# Mutating a minibinder against an EAL domain protein

The target, an EAL domain-containing protein from Alphaproteobacteria: MVFEFPQADLLSMDERTRNRLSALGESGYSFGLDHVDDLRLDAAFLKSLYVRFVKVDADILLGEQVDLHPGDVRRALKRQGIDLIASKIEEESQVLELLDLDISLAQGYLFGKPRLNREDGGGESG

The starting design, a 79-residue minibinder: MSKKKKKKSKRIRKFIKKYRKLYDDFWETVNLPEDVSISPIVPLPDDDDSKVSIYIWASMPILNDDGEVVGYLSNPTEI

Folding the sequences together gives this model.
Amino acid sequence: MVFEFPQADLLSMDERTRNRLSALGESGYSFGLDHVDDLRLDAAFLKSLYVRFVKVDADILLGEQVDLHPGDVRRALKRQGIDLIASKIEEESQVLELLDLDISLAQGYLFGKPRLNREDGGGESG
Amino acid sequence: MSKKKKKKSKRIRKFIKKYRKLYDDFWETVNLPEDVSISPIVPLPDDDDSKVSIYIWASMPILNDDGEVVGYLSNPTEI
Repeated sequence: MVFEFPQADLLSMDERTRNRLSALGESGYSFGLDHVDDLRLDAAFLKSLYVRFVKVDADILLGEQVDLHPGDVRRALKRQGIDLIASKIEEESQVLELLDLDISLAQGYLFGKPRLNREDGGGESG
Repeated sequence: MSKKKKKKSKRIRKFIKKYRKLYDDFWETVNLPEDVSISPIVPLPDDDDSKVSIYIWASMPILNDDGEVVGYLSNPTEI
């Protein structure tokens, strides 16, 4: 089970809240960091908080990256057991660019829109 | 575009088409609680023989006392 929260909340989080997250992580929860717009991530720190997923919009990964190569970011996270997900993928060309950066998990409307509960009862008998 | 990139582009287009069909087929069979949504999480292929796997990210919003979304409770699942 994963609790997702934005990077801005992590950056403003007080020590009491971090301790609560660590306690949940020790009990078996994992965390996801979304709305990531600063790729200067401390992967060891994220692992210490039981973060297992980091979501970054493709525009950020494929945009201006003068100080950090996104592939290096992905590999640093992976060494700590953290998966980088490229989000908001809309075009096939973005997929090709992401693969060139060694980024291999993606999400976006190109693959399928988010879906809410179906009123037709699909998947459940009864 | 190089010959290698042109071939890779064609494979990716074929993969996306196959993935979208499998995701649509899965949606026809899934039954989720009212306030839960799903979206695909796609492992991108690195060769022609890559198996197409469907991962979903099932999410429920967590609200504060003012009704604002403060996070999501999510479950990644392979199907």

The site spanned three parts of the target. The binder's helix lay against the target's Glu92 to Asp100 helix and the region around Phe111. Its first strand followed the target from Ser104 to Gln107 and touched Arg115, while its second and third strands met the target's N-terminus and Phe53.

All structures and binding outcomes here came from computation, and none was measured. Each variant was built on the running best and compared with it, and every mutation was in the binder.

## T29V and V42I

Combining T29V with V42I was predicted to weaken binding greatly. Thr29 had no steady contact, whereas Val42 had shared a backbone hydrogen bond with the target's Ala106 and rested on its Phe111. Isoleucine might have crowded that spot, but the variant could not be placed reliably on the target, so the cause stayed unknown.

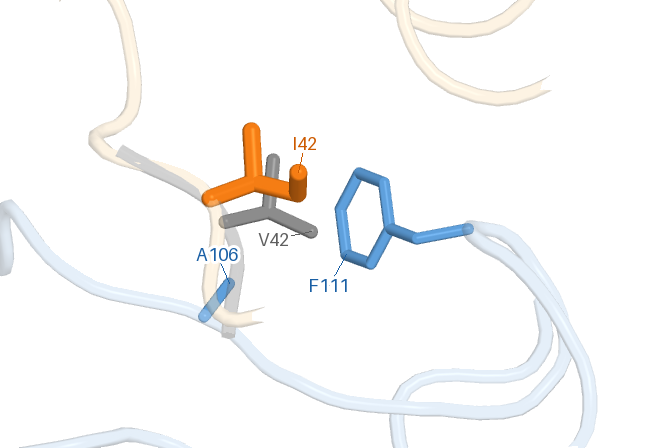
V42I near the target's Ala106 and Phe111, with the old side chain gray, the new one orange and target residues blue. These views use one predicted model apiece and draw its polar contacts as dashes; the discussion ignores those that don't recur across predictions.

## P40E and L44T

P40E with L44T came out far behind in the prediction. Pro40 had lain against the target's Phe111 and Gly112, and Leu44 against its Val95, Leu99, Ser104, Ala106 and Phe111. No trustworthy complex emerged. Both mutations put polar groups on largely hydrophobic surfaces, so either could have been responsible.

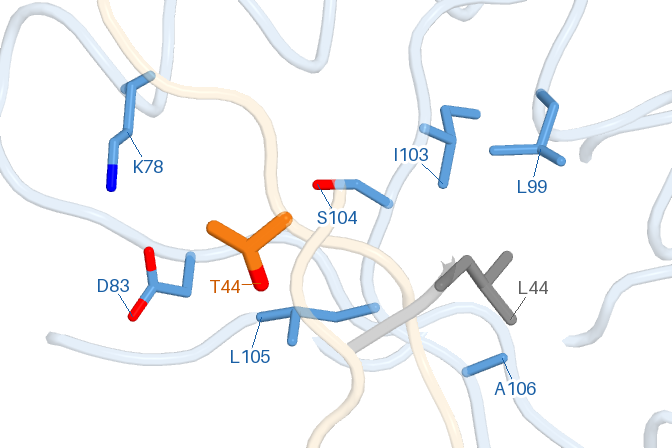
L44T laid onto the earlier design's pose, near target residues including Leu99, Ser104 and Ala106.

## P40I and S74T

The pair P40I and S74T was expected to enhance affinity substantially. Ile40 kept proline's packing on the target's Phe111 and Gly112, though not its backbone hydrogen bond to Gln107. Thr74 preserved serine's hydrogen bonds with the target's Val2 and Glu4. Nearby, the binder's Val42 gained packing against the target's Ala106.

Both new residues are beta-branched, a shape that suits strands, so they may have steadied the strands that meet the target. Their effects were not separated. This variant became the running best.

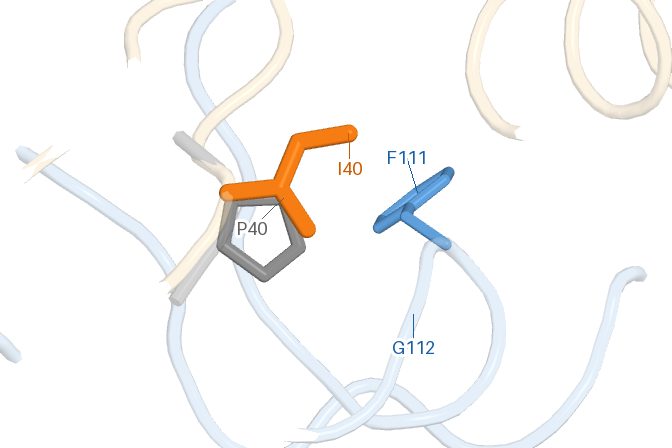
P40I beside the target's Phe111 and Gly112.

## K8L and W57F

K8L and W57F together were computed to be strongly unfavorable. In the helix, Leu8 traded a salt bridge with the target's Asp100 for packing on Leu96 and Leu99, while the binder's Lys5 took up the bridge. In the second strand, Phe57 retained the target's Phe53, Lys55 and Ile85 but lost Glu4. These modest changes did not clearly account for so large a drop.

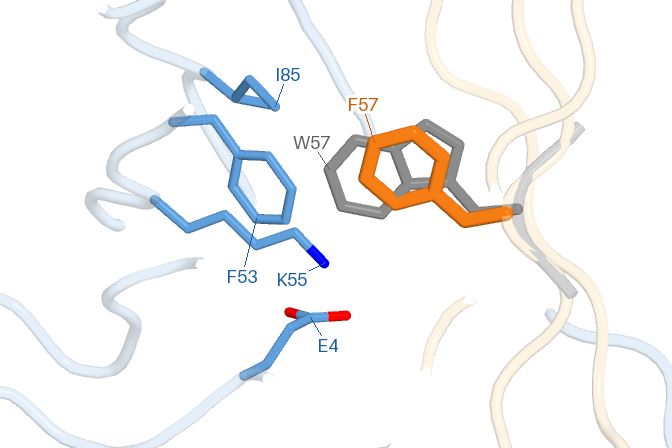
W57F with the target's Glu4, Phe53, Lys55 and Ile85.

## V36G and I41V

A large loss of affinity was predicted for V36G with I41V. Loop position 36 only grazed the target before and after. Val41 kept the target's Ile85 and Gln107 and added Leu105, but the binder's Ser37 lost its packing on the target's Leu116. Glycine may have loosened the approach to the first strand, though the contacts gave no firm explanation.

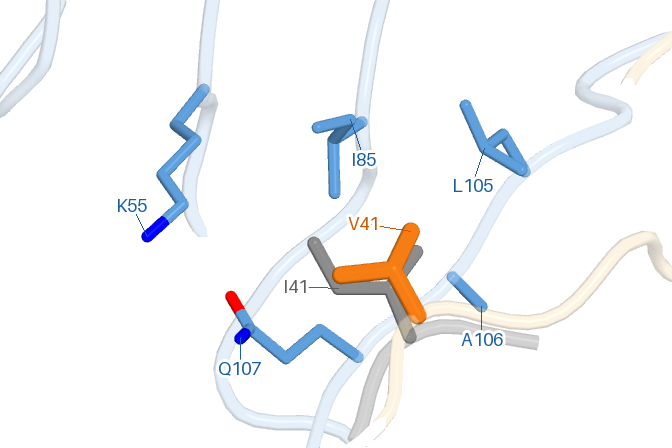
I41V near the target's Ile85, Leu105 and Gln107.

## I16L, P45S, I62T and Y72L

The set I16L, P45S, I62T and Y72L fell far behind in the prediction. Ile16 had touched the target's Glu92, Leu110 and Phe111, while Pro45 had only brushed Leu99. Ile62 had rested on the target's Phe3, and Tyr72 had paired with the backbone of its Glu4. With four changes and no dependable model of the complex, none could be singled out.

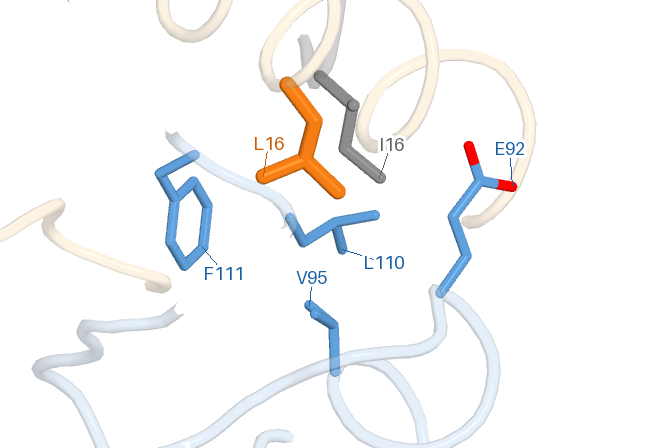
I16L near the target's Glu92, Val95, Leu110 and Phe111.

## I41V and P76I

Paired with P76I, I41V was predicted to strengthen binding. Val41 again added the target's Leu105 to its contacts with Ile85 and Gln107. Ile76 made only glancing contact with the target's Val2 and Phe53, but replacing proline restores a backbone NH and may have suited the third strand. Evidently valine at 41 was not harmful in every setting. Both mutations were carried forward.

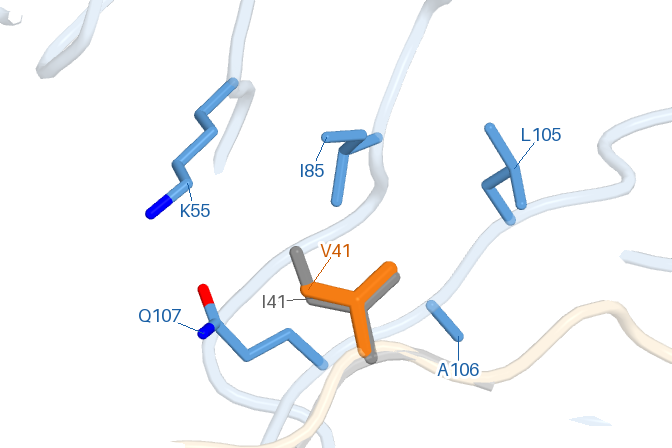
I41V alongside the target's Lys55, Ile85 and Leu105 to Gln107.

## K5R and V70I

K5R with V70I left predicted binding about the same. Lys5 had no steady contact in the running best, whereas Arg5 lay on the target's Leu96 and formed a salt bridge with Asp100. Position 70 stayed at the fringe of the target's N-terminal segment. The extra contacts brought no clear benefit, and neither mutation was kept.

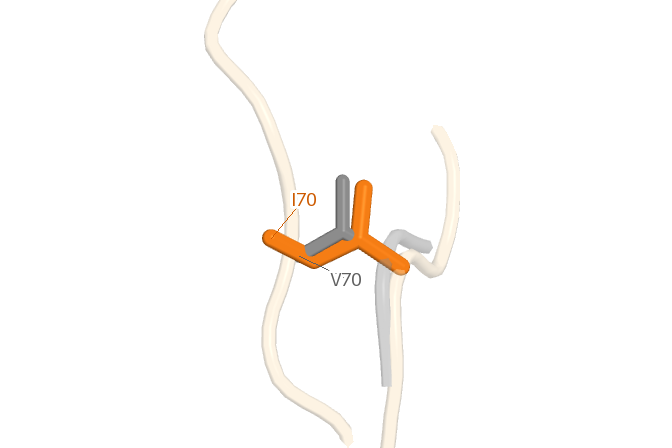
V70I, with no target residue close enough to be drawn.

## S39E and W57F

Expected affinity hardly moved with S39E and W57F. Like serine, Glu39 hydrogen bonded to the target's Gln107 and touched Pro114. Phe57 again gave up the target's Glu4 while holding Phe53, Lys55 and Ile85. A smaller aromatic ring was thus tolerable here, hinting that the earlier drop involved K8L or that particular pairing. The running best was unchanged.

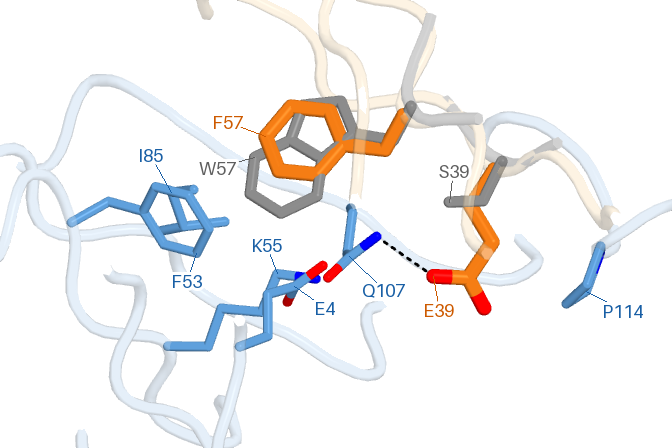
W57F and S39E with target residues including Phe53, Lys55, Gln107 and Pro114.

## K5R, S37V, I38L and P43L

Together, K5R, S37V, I38L and P43L came out ahead in the prediction. Arg5 again reached the target's Leu96 and Asp100, while the binder's Lys8 lost its bridge to that aspartate. Val37 kept the packing on the target's Leu116, and Leu38 the backbone hydrogen bond with Arg115. Leu43 settled against the target's Ser104 and Leu105, which proline had scarcely reached, and the neighboring Leu44 added the target's Leu98 and Phe111.

Fuller hydrophobic packing around 43 and 44 was a plausible cause, although no mutation was tested alone. All four entered the running best.

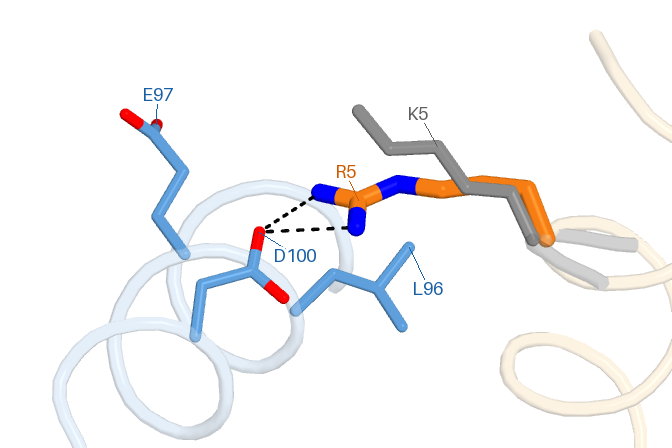
K5R near the target's Leu96, Glu97 and Asp100.

## R13H and L38F

R13H plus L38F was expected to reduce affinity sharply. His13 still touched the target's Glu92, but a hydrogen bond replaced arginine's salt bridge. Phe38 kept the backbone bond with the target's Arg115 and added no contact of its own. Histidine is mostly uncharged at neutral pH, so the lost charge pairing was a likely cost, though the bulkier ring at 38 could have contributed.

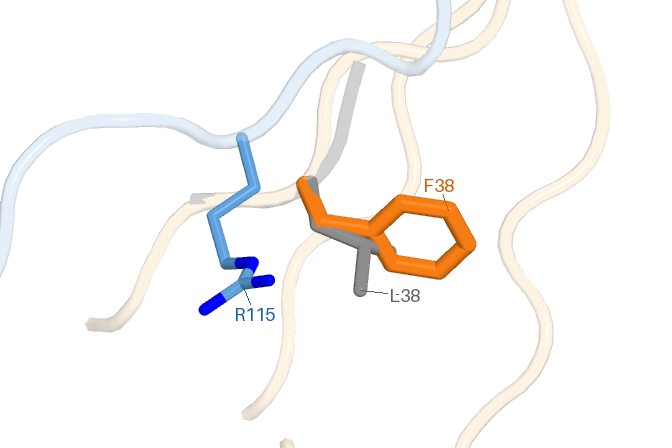
L38F beside the target's Arg115.

## I54V and I62V

I54V and I62V were computed to be roughly neutral. Position 54 had no steady target contact with either residue, and Val62 rested on the target's Phe3 as isoleucine had. These second-strand positions seemed able to spare a carbon each, but the variant was not adopted.

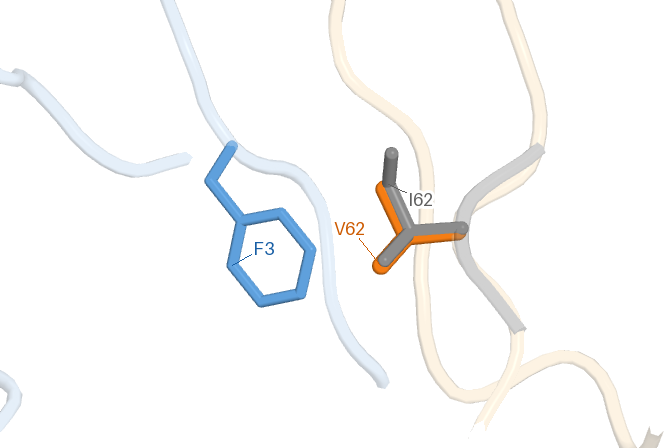
I62V next to the target's Phe3.

## W27Y and I40V

With W27Y and I40V, the design finished about level in the prediction. Trp27 had covered the target's Arg115 through Arg118. Tyr27 kept the packing on both arginines and hydrogen bonded to the backbone of Leu116 instead of to Arg118. Val40 held the target's Phe111 but lost Gly112. Smaller residues of similar character apparently sufficed, and the running best stood.

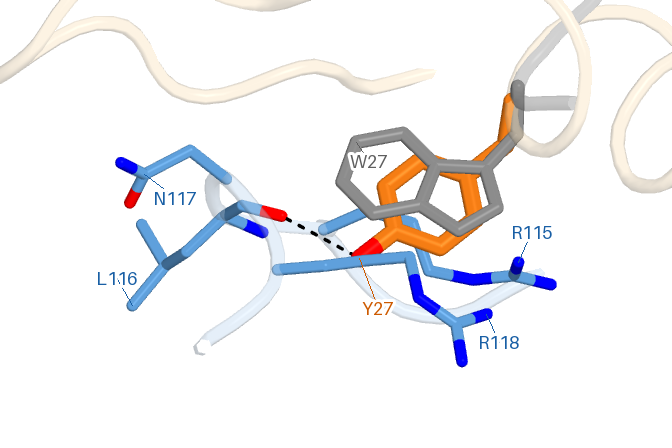
W27Y along the target's Arg115 to Arg118.

## I40V and W57V

When I40V was joined by W57V, binding was predicted to weaken markedly. Val40 again touched only the target's Phe111, while Val57 lost all of tryptophan's contacts with the target's Glu4, Phe53, Lys55 and Ile85. Since I40V had just been tolerated, W57V was the likelier cause. Valine was probably too short for a patch that both aromatic residues could reach.

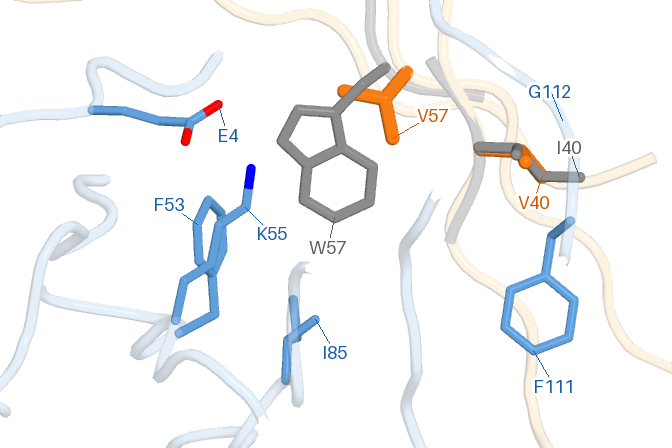
I40V and W57V with the target's Glu4, Phe53, Lys55, Ile85, Phe111 and Gly112.

## D24M, E28K, I62K and L73F

The combination of D24M, E28K, I62K and L73F made little difference to expected affinity. Met24 swapped a salt bridge with the target's Arg115 for packing on it, and Lys28 lost a faint contact with Arg118. Lys62 still lay on the target's Phe3, presumably through its long carbon chain, while Phe73 added Phe3 to its contact with Met1. Gains and losses may have cancelled, and none of these mutations was retained.

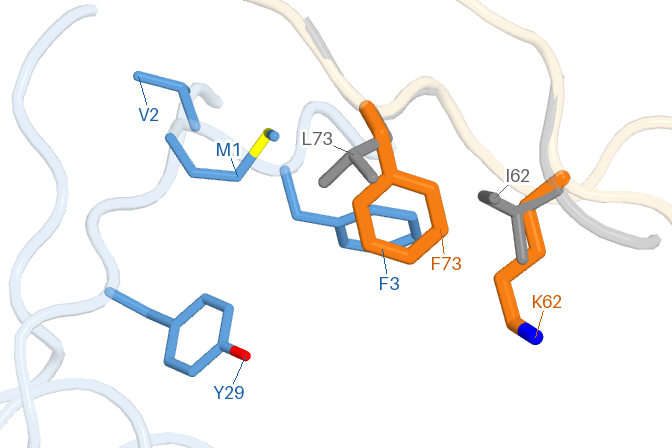
L73F and I62K near the target's Met1, Val2, Phe3 and Tyr29.

## R20L and S39G

R20L with S39G was computed to be highly unfavorable. Leu20 touched the target's Phe111 but could not replace arginine's hydrogen bond to the Leu110 backbone. Gly39 lost the hydrogen bond to the target's Gln107, and the adjacent Ile40 came away from the target's Phe111 and Gly112. Losing two polar anchors, along with glycine's flexibility in a strand, may have unsettled this region.

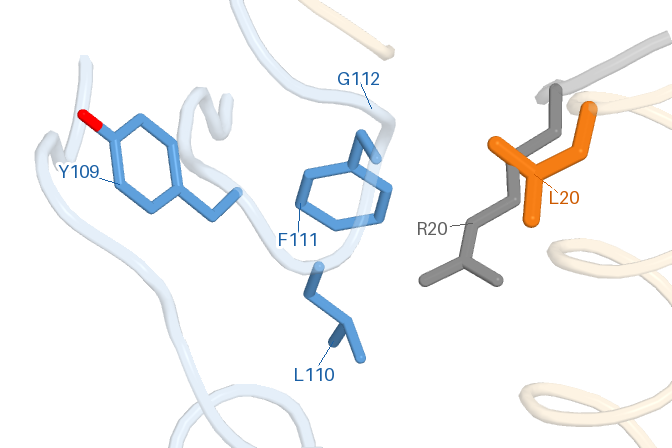
R20L near the target's Tyr109 to Gly112.

## S9A and V36G

No real change in binding was predicted for S9A and V36G. Before and after, position 9 skimmed the target's Glu92 and Leu96, and position 36 its Arg115 to Asn117. Glycine at 36 was therefore tolerated here, so its earlier poor showing with I41V seemed to depend on context. The running best stayed in place.

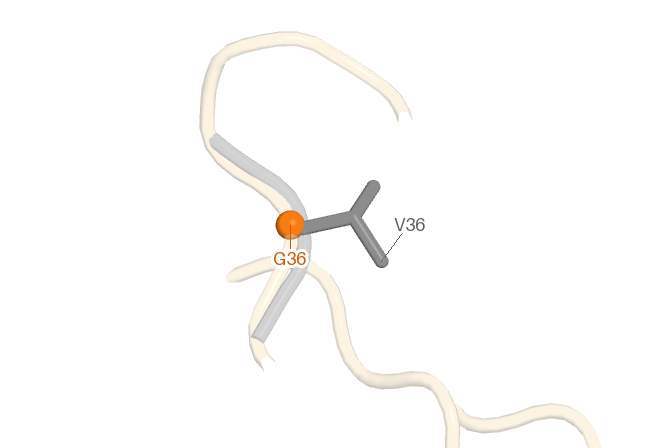
V36G, with no target residue near enough to appear.

## R5H and L44T

R5H and L44T were expected to reduce affinity greatly. His5 made a hydrogen bond to the target's Asp100 in place of the salt bridge and left Leu96. Thr44 kept the backbone bond with the target's Ser104, but its packing shrank to Val95 alone. Because Arg5 had shown no clear benefit earlier, the vacated hydrophobic pocket at 44 looked like the larger cost.

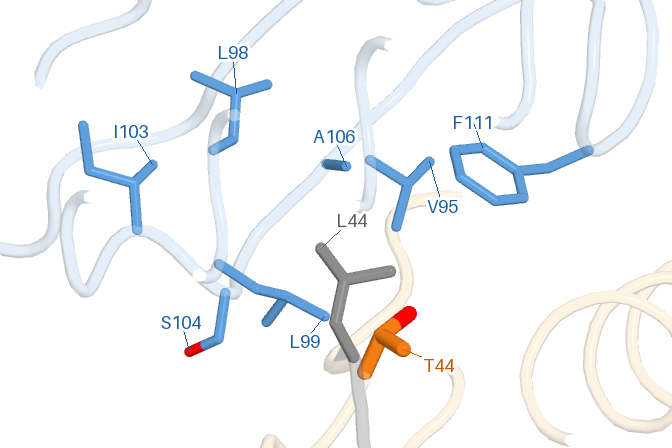
L44T among target residues including Val95, Leu98, Leu99 and Phe111.

## L44M and S59Y

The prediction put L44M with S59Y far behind. Leu44 had filled the pocket around the target's Val95, Leu98, Leu99 and Phe111, while Ser59 had barely reached Glu4. No credible bound structure was obtained. Flexible methionine may have fitted less well than branched leucine, or tyrosine may have been too bulky at 59.

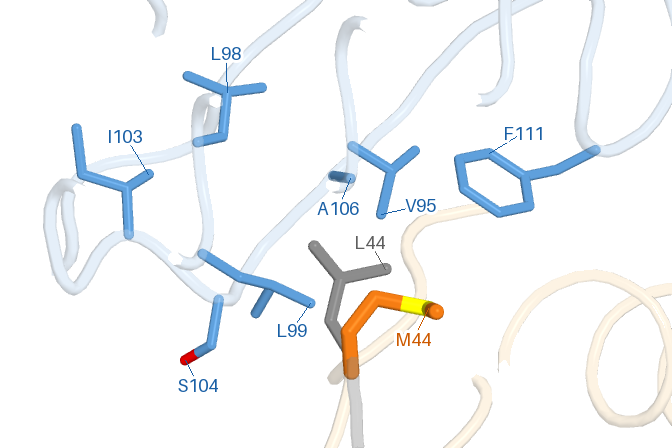
L44M among target residues including Val95, Leu99, Ala106 and Phe111.

## The overall best design

The best design carried K5R, S37V, I38L, P40I, I41V, P43L, S74T and P76I. It was predicted to bind far more strongly than the start, with a confidently modelled interface.

Its sequence: MSKKRKKKSKRIRKFIKKYRKLYDDFWETVNLPEDVVLSIVVLLPDDDDSKVSIYIWASMPILNDDGEVVGYLTNITEI

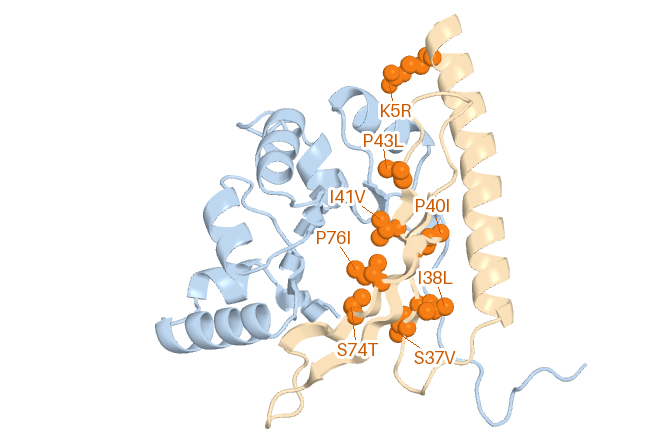
The final complex, with the target pale blue, the binder pale orange and side chains that differ from the start as orange spheres.

## What this target wants

The predictions favored a largely hydrophobic first strand, backbone-bonded to the target's Arg115 and Ala106. That meant isoleucine or valine at binder position 40 against the target's Phe111, with Val41, Val42 and Leu43 along its Leu105 and Ala106. Leu44 filled the adjoining pocket, and every variant replacing it fared much worse, though always with a second mutation.

Polar anchors flanked this core. The favored binder had Arg13 for the target's Glu92, Arg20 for the Leu110 backbone, serine or glutamate at 39 for Gln107, and a positive charge near Asp100. It also had aromatic residues at 27, against the target's Arg115 to Arg118, and at 57, against Phe53, Lys55 and Ile85. Its Tyr72 and Thr74 paired with the backbone of the target's N-terminal strand.

Since mutations always came in groups, these preferences are inferences. The predictions argued against polar residues at 40 and 44, a small side chain at 57, histidine in place of the salt-bridging arginines, and removing the hydrogen bonds at 20 and 39 together.